Binder substitutions against a GNAT family acetyltransferase

The target is a GNAT family acetyltransferase from Bacillota.

Target sequence: MEDNMESIHESKNKFYIGVNEDEPIGLLNYHIEKDNLVIEHVYVTKALRGQELGVKLVERAVTYARENKLKIISNCSYADKVLTENNVYQDVL

Starting minibinder sequence: SELEEAQRAFRAMMRDLMRVLRGLLELIEKAIKEGDVEEAEELAEEFARYHRLTVEYFAEKDLLTPEERAEIAMSLMEMGARGEELGREIKKLQ

Predicted complex (target, then binder):
């Protein structure tokens, strides 16, 4: 089993991949509104075609939402596409 | 254990950073082949930034066996040299 989730760091209102939060190779910004995790933005370096790291970041947010009994609302078209194209995320939608 | 967890996290981060570096080299090569000089330059600058960050991160912690460190160090040097080589190719297109 790959340990992809271990490379994603949590800081205030974001999940990021990279050596520090100021120069990430991938980033997901969010805020909590009542019982919702609201995804604001997903950034991924061009090098990895976005979908691989972007999917990892969205999945990290899903894990966080499940652990904290939150639903996810996406204000980001990329994240919305990832969440709605796969039935495995319906429990947090 | 706490040490084993730190080792796994470091290896995972190095894997991700190395994958980004290899991906950037591939994108630079593609941009050069397509004659997209502006894109090639932007990607080469990004490669240089992430390569430096990766080398600095690699040097900051000693969580690997000597064999693992030697392998990663060699790979980072080879990718750095390749990046410089591609930079020279980009200049030929200008």
């Amino acid at each position: 089993m790959e340990d992809n989730m271990e490379s994603i760091h949590e800081s205030k209102n974001k999940f990021y991949i990279g050596v520090n939060e100021d120069e990430p190779i991938g980033l997901l910004n969010y805020h909590i509104e009542k019982d919702n995790l609201v995804i604001e933005h997903v950034y991924v370096t061009k090098a990895l075609r976005g979908q691989e790291l972007g999917v990892k970041l969205v999945e990290r947010a899903v894990t966080y939402a499940r652990e904290n009994k939150l639903k996810i609302i996406s204000n980001c078209s990329y994240a919305d596409k990832v969440l709605t194209e796969n039935n495995v995320y319906q429990d947090v939608l | 254990s706490e040490l084993e967890e730190a080792q796994r996290a470091f290896r995972a981060m190095m894997r991700d950073l190395m994958r980004v570096l290899r991906g950037l080299l591939e994108l630079i090569e593609k941009a050069i082949k397509e004659g997209d000089v502006e894109e090639a330059e932007e990607l080469a600058e990004e490669f240089a930034r992430y390569h430096r960050l990766t080398v600095e991160y690699f040097a900051e912690k000693d969580l690997l066996t000597p064999e693992e460190r030697a392998e990663i160090a060699m790979s980072l040097m080879e990718m750095g040299a390749r990046g410089e080589e591609l930079g020279r190719e980009i200049k030929k297109l200008q």

All structures and binding effects described here are inferred by computation, and none has been measured.

Step 1 makes E46L/Y50H in the starting binder, which serves as the first reference. On the binder's second helix, E46 hydrogen-bonds to target T45, while Y50 bonds to the backbone of target P24 and rests against target I25. The modelled interaction gets weaker, and the variant has no reliable bound pose. Leucine cannot supply the hydrogen bond and histidine has less reach than tyrosine, so either could be responsible.

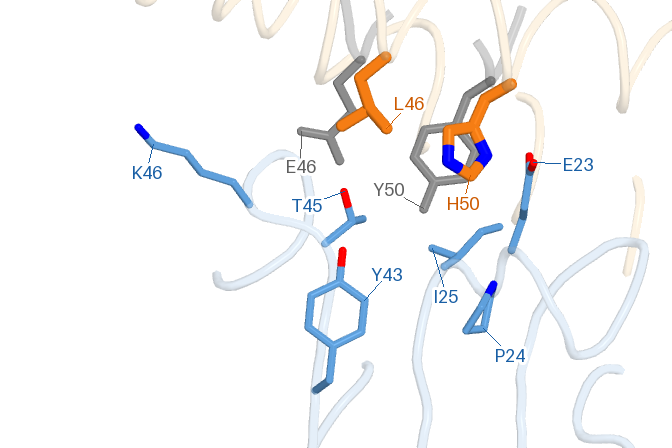
Binder E46L/Y50H near target P24, I25, Y43 and T45, with old side chains in gray, new ones in orange and target residues in blue. Each close-up shows one of several predicted models, with close polar atoms joined by dashes; the text follows the consensus of the predictions, so the two can differ.

Step 2 tries L17W/L24F on the first helix, where L17 touches target V19 and L24 touches target A47. The result is a weaker predicted interaction. The binder cannot be placed well enough to read new contacts, but both replacements are bulky aromatics, and at least one may not fit.

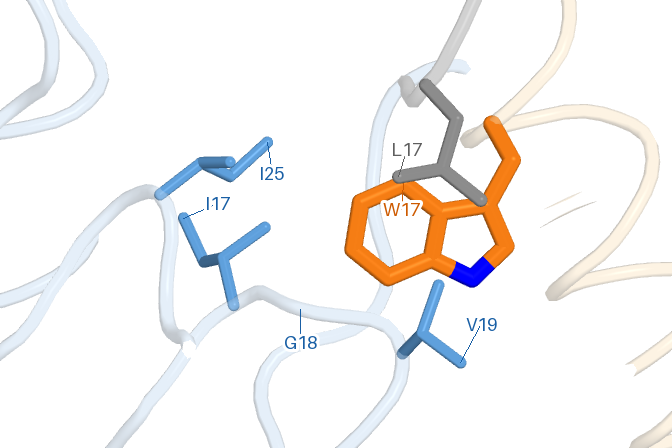
Binder L17W beside target I17, G18, V19 and I25.

Step 3 is R15L/Y57G. R15, on the first helix, hydrogen-bonds to target N4, and Y57, on the second, lies against target V19. The modelled interaction weakens, leaving the pose uncertain. Leucine gives up the polar group, while glycine removes a packing ring and tends to destabilize helices, so both are plausible causes.

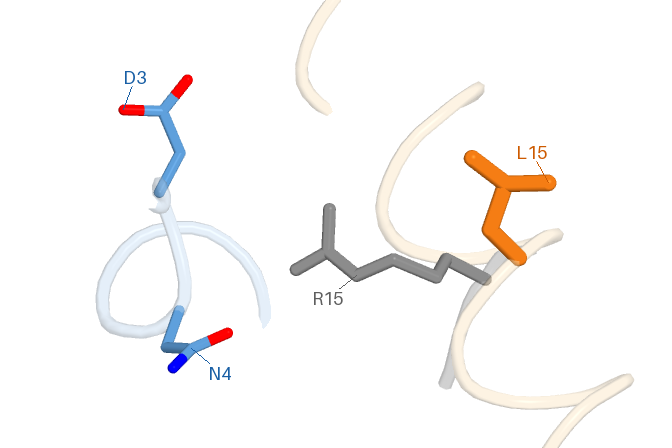
Binder R15L near target D3 and N4, with the variant laid onto the reference pose.

In step 4, R8Q/E39R changes two salt-bridging residues: binder R8 pairs with target E6, and binder E39 with target K46. Predicted binding is weaker, and no dependable pose emerges. Glutamine removes one charge, and arginine would put a positive charge near the target lysine, which suggests poorer electrostatic matching.

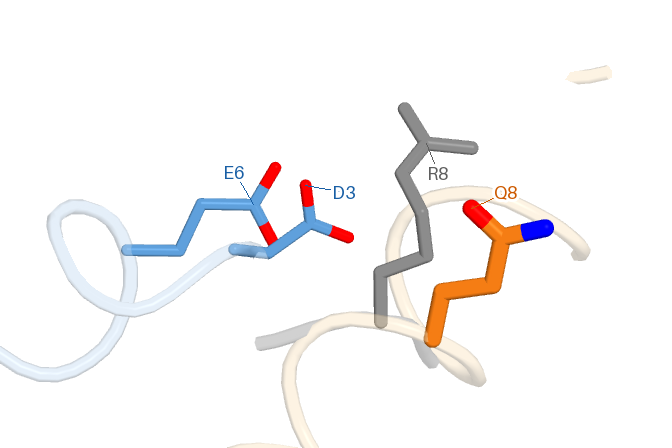
Binder R8Q near target D3 and E6, with the variant superimposed on the reference pose.

Step 5 combines M13F/E46K. M13, on the first helix, sits against target S7 and G18, and E46 has its hydrogen bond to target T45. This pair weakens the computed interaction, and the new contacts are unresolved. A rigid ring may fit less easily than flexible methionine, and lysine cannot replace glutamate as a hydrogen-bond acceptor.

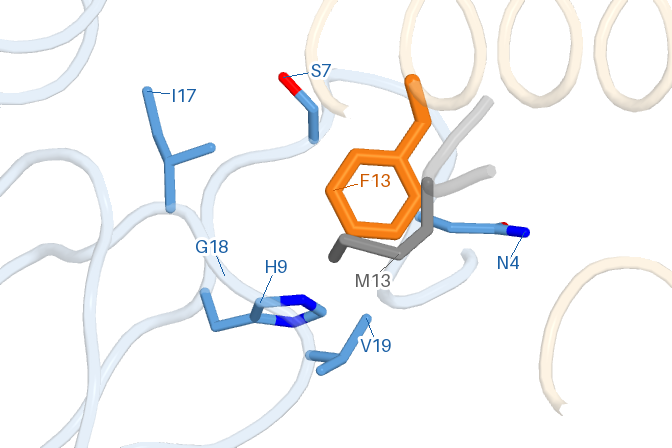
Binder M13F among target S7, H9, G18 and V19.

Step 6 makes L24M/L27E on the first helix. Both leucines touch target A47, and L27 also lies along target K46. The modelled interaction comes out weaker, without a trustworthy pose. Glutamate could in principle pair with the lysine, but nonpolar contact may matter more here. The methionine's share cannot be separated out.

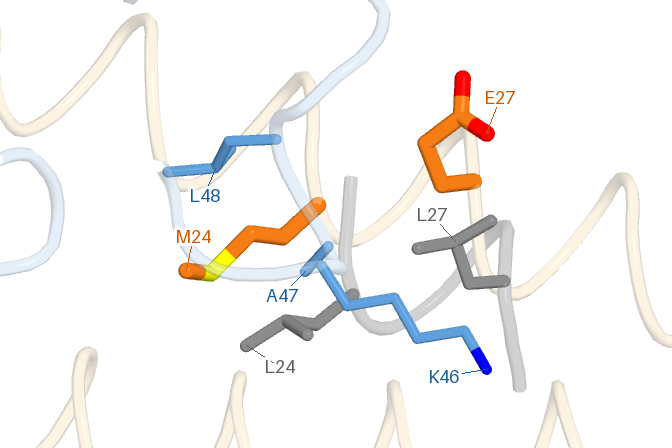
Binder L24M/L27E opposite target K46, A47 and L48.

Step 7 introduces L17M/L53A. These leucines meet target V19 from different helices, and L53 also touches target E23. The modelled interaction gets much stronger, and this variant becomes the reference.

M17 now reaches both V19 and I25 on the target, while A53 keeps only the contact with target E23. Binder M13 picks up target V19, and binder E46 and Y50 both gain hydrogen bonds to target Y43. The salt bridges from binder R8, D16 and R19 to target E6, K56 and E52, respectively, disappear, so they seem dispensable. A flexible side chain together with a smaller one probably lets the helices settle better around target V19, though neither substitution can be credited alone.

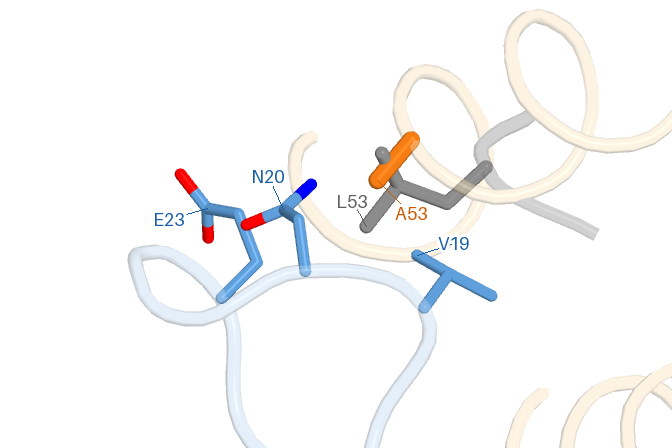
Binder L53A next to target V19, N20 and E23.

Step 8 adds R15I/L24F to that reference. R15 now only grazes target E2 and N4, and L24 still rests on target A47. Predicted binding is essentially unchanged, and the pair is not kept. I15 has no stable partner, while F24 retains target A47. Binder R8, M13 and D16 regain contacts around target E6 and S7, but binder E46 loses its hydrogen bonds and V20 loses target T45, so gains and losses may cancel. The tolerance of F24 points toward L17W as the problem in step 2, although the background differs.

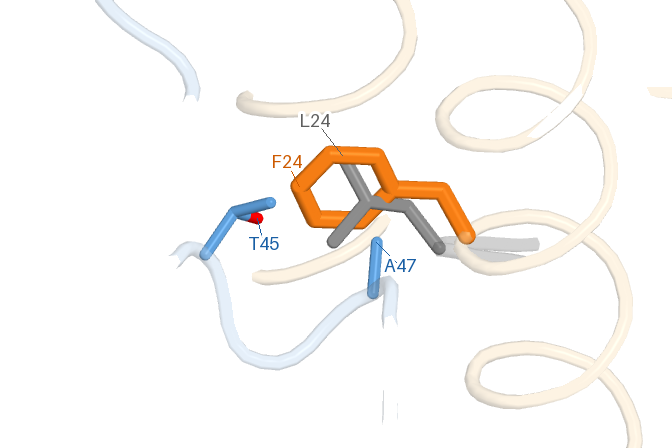
Binder L24F beside target T45 and A47.

Step 9 tests V20N/Y57W. V20, on the first helix, is nestled among target I25, T45, A47 and L48, and Y57 touches target V19. The modelled interaction becomes far weaker, with no clear bound arrangement. Placing polar asparagine in a mostly nonpolar patch is a likely cost, though the larger ring at 57 could also interfere.

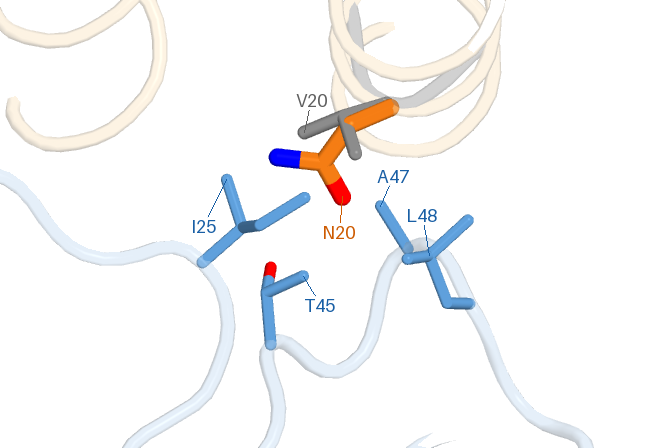
Binder V20N among target I25, T45, A47 and L48, with the variant laid onto the reference pose.

Step 10 is L27F alone, at a leucine lying against target K46. Predicted binding weakens sharply. There is no reliable pose to inspect, but the effect belongs to this substitution. Since phenylalanine is also hydrophobic, the position appears sensitive to size or shape.

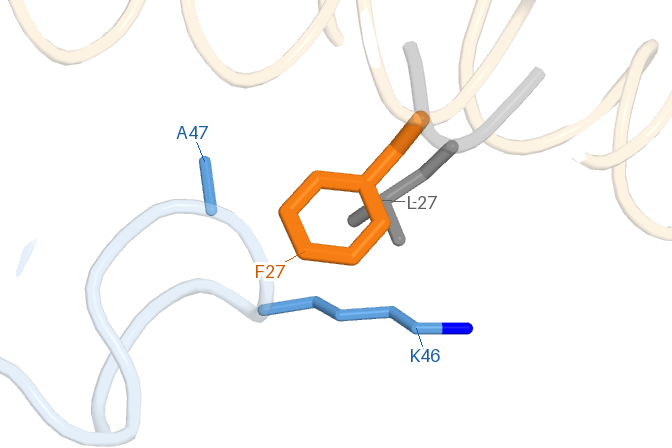
Binder L27F beside target K46 and A47.

Step 11 makes R19P/Y50R. R19 leans on target L48. Y50 covers target E23, P24 and I25 and hydrogen-bonds to the target's P24 backbone and Y43. The computed interaction is weaker. P19 only brushes target A47 and L48, and R50 bonds to the backbone of target E23 and P24 without the ring's packing. Binder E46 loses its hydrogen bonds and A53 its contact, although R8 and M13 recover target E6 and S7. Proline probably disturbs the first helix, but the arginine may contribute too.

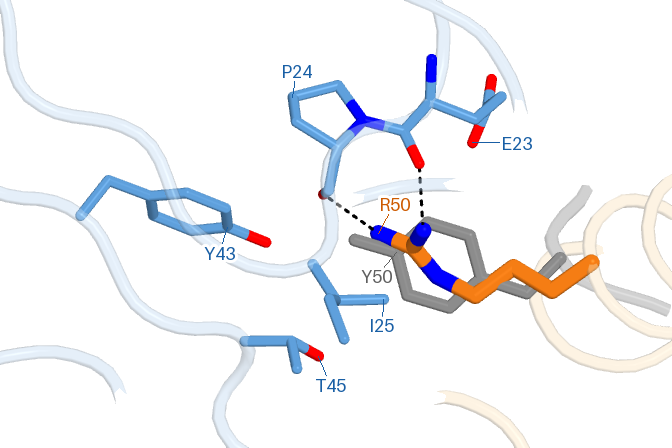
Binder Y50R near target E23, P24, I25 and Y43.

Step 12 tries G23R/E39Q. Binder G23 makes only glancing contact with target A47, and E39 holds the salt bridge to target K46. In the model, the interaction gets weaker. R23 does rest against target A47, but Q39 hardly reaches the lysine, and binder V20 loses target T45. The added contact may be too little to make up for the missing charge pair.

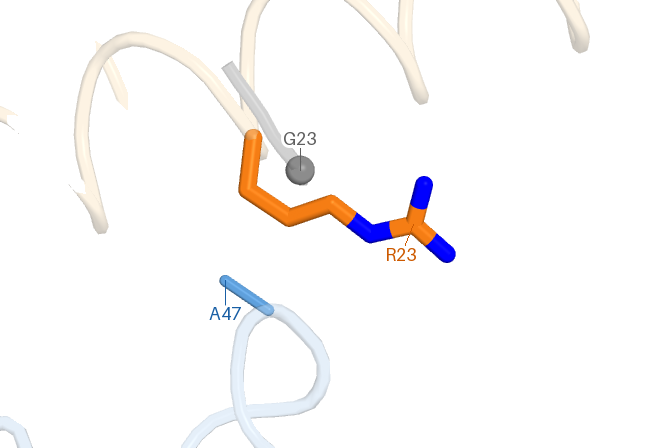
Binder G23R next to target A47.

Step 13 is M13Y/G23V. M13 lies against target G18 and V19, and G23 sits at the edge of target A47. The modelled interaction is much weaker, and the binder's placement becomes uncertain. Both substitutions add bulk opposite small target residues, so crowding is a reasonable guess. It would fit steps 5 and 12 as well, though neither position is changed alone.

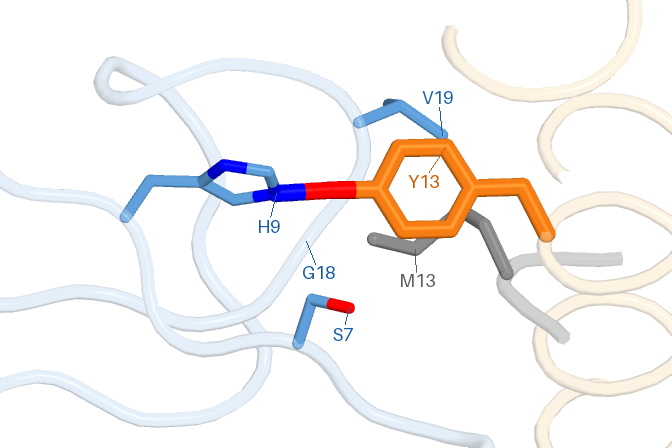
Binder M13Y among target S7, H9, G18 and V19.

Step 14 makes Y50V, replacing the ring that spans target E23, P24 and I25 and bonds to target P24 and Y43. Predicted strength stays about level, so the reference stands. V50 touches only target I25. Binder M13 gains target N4 and binder D16 bonds to the backbone of target M5, while V20 loses target T45. Either the tyrosine's hydrogen bonds add little overall, or the new contacts compensate.

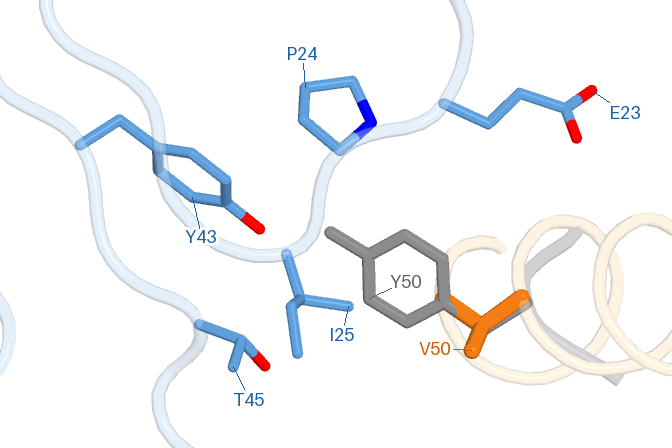
Binder Y50V near target E23, P24, I25 and Y43.

Step 15 makes Y50Q, at the same tyrosine facing target E23, P24, I25 and Y43. The modelled interaction strengthens, making L17M/Y50Q/L53A the reference. Q50 touches target E23 and hydrogen-bonds to the backbone of target E23 and P24, while binder V20 loses target T45. A neutral, flexible amide may suit this loop backbone. Arginine reaches the same backbone in step 11, but it is charged and comes with a proline, so that comparison settles little.

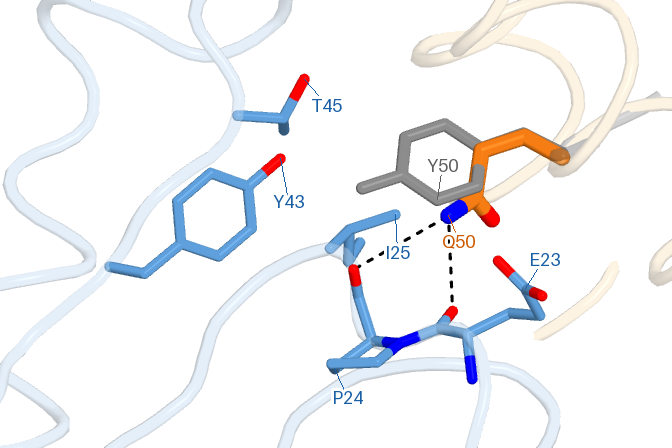
Binder Y50Q near target E23, P24, I25 and Y43.

Step 16 applies D16L/Q50Y. D16, on the first helix, touches target M5, and Q50 has the backbone bonds just described. Predicted binding gets stronger, and D16L/L17M/L53A becomes the reference.

L16 lies against target I25 and L48, and Y50 recovers its earlier contacts. Binder R19 gains target L48, and V20 regains target T45. Because the tyrosine is restored, this design differs from that of step 7 only by D16L, so its advantage over that design belongs to the leucine. It probably extends the nonpolar patch formed by binder M17 and V20. Leucine 16 with glutamine 50 is untested.

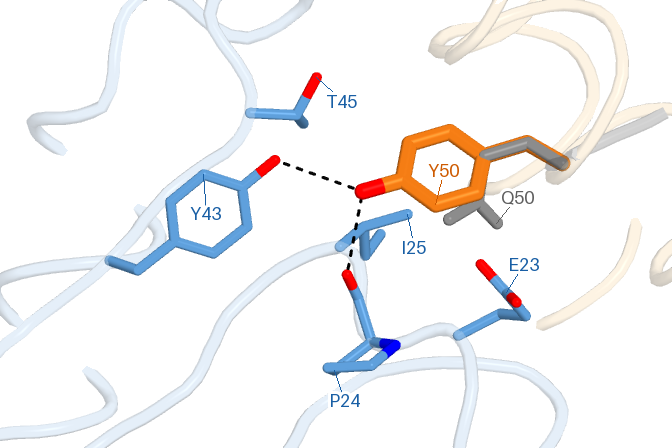
Binder Q50Y near target E23, P24, I25 and Y43.

Step 17 tests E46L, at the glutamate that hydrogen-bonds to target Y43 and T45. The modelled interaction gets weaker. L46 merely skims target T45, binder V20 loses that residue, and binder R49 trades packing against target E23 for a bond to the backbone of target D22. The two target hydroxyls likely need an acceptor here, which also agrees with steps 1 and 5.

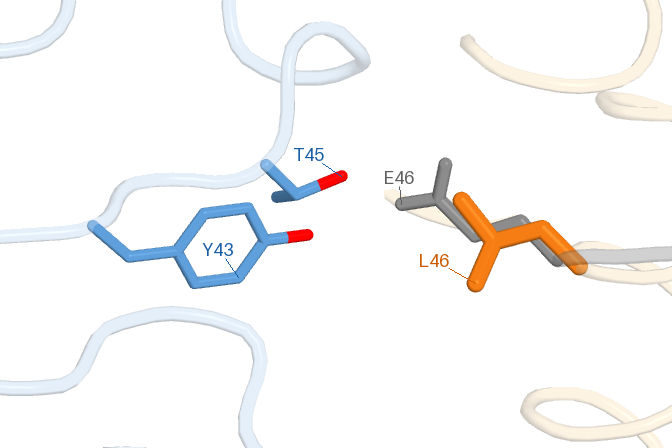
Binder E46L opposite target Y43 and T45.

The best design overall is that of step 16, carrying D16L/L17M/L53A. It has a confidently modelled interface and a much stronger predicted interaction than the starting binder.

Its sequence: SELEEAQRAFRAMMRLMMRVLRGLLELIEKAIKEGDVEEAEELAEEFARYHRATVEYFAEKDLLTPEERAEIAMSLMEMGARGEELGREIKKLQ

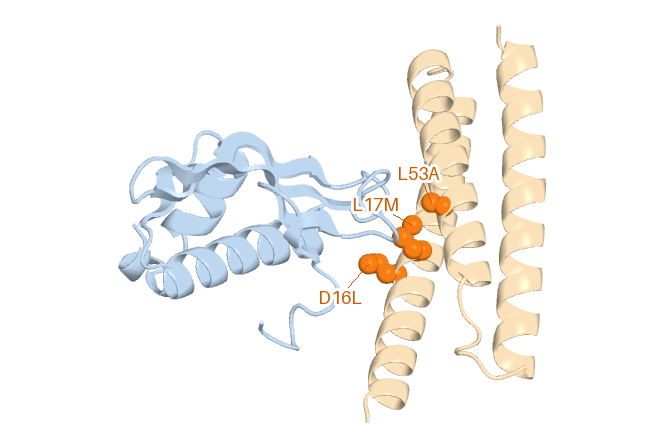
The whole final complex, with the target in pale blue, the binder in pale orange and the side chains that differ from the start as orange spheres.

For this target, the predictions favor a nonpolar binder face over target V19, I25, A47 and L48. On the first helix that means leucine at 16, methionine at 13 and 17, valine at 20 and leucine at 27, with leucine or possibly phenylalanine at 24. On the second, they favor a small alanine at 53 in combination with M17, and tyrosine remains at 57. The favored polar residues are glutamate at 46 for target Y43 and T45 and, on less direct evidence, glutamate at 39 for target K46. Binder position 50 is more permissive: tyrosine and valine perform similarly, and glutamine does better in the background where it is tested.

The clearest things to avoid are phenylalanine at 27 and the loss of the acceptor at 46. Paired substitutions also argue, less firmly, against aromatics at 13 or 17, a polar residue at 20, added bulk at 23, and new prolines or glycines within the helices. Well-fitted packing appears to count for more in these predictions than salt bridges to target E6, E52 and K56.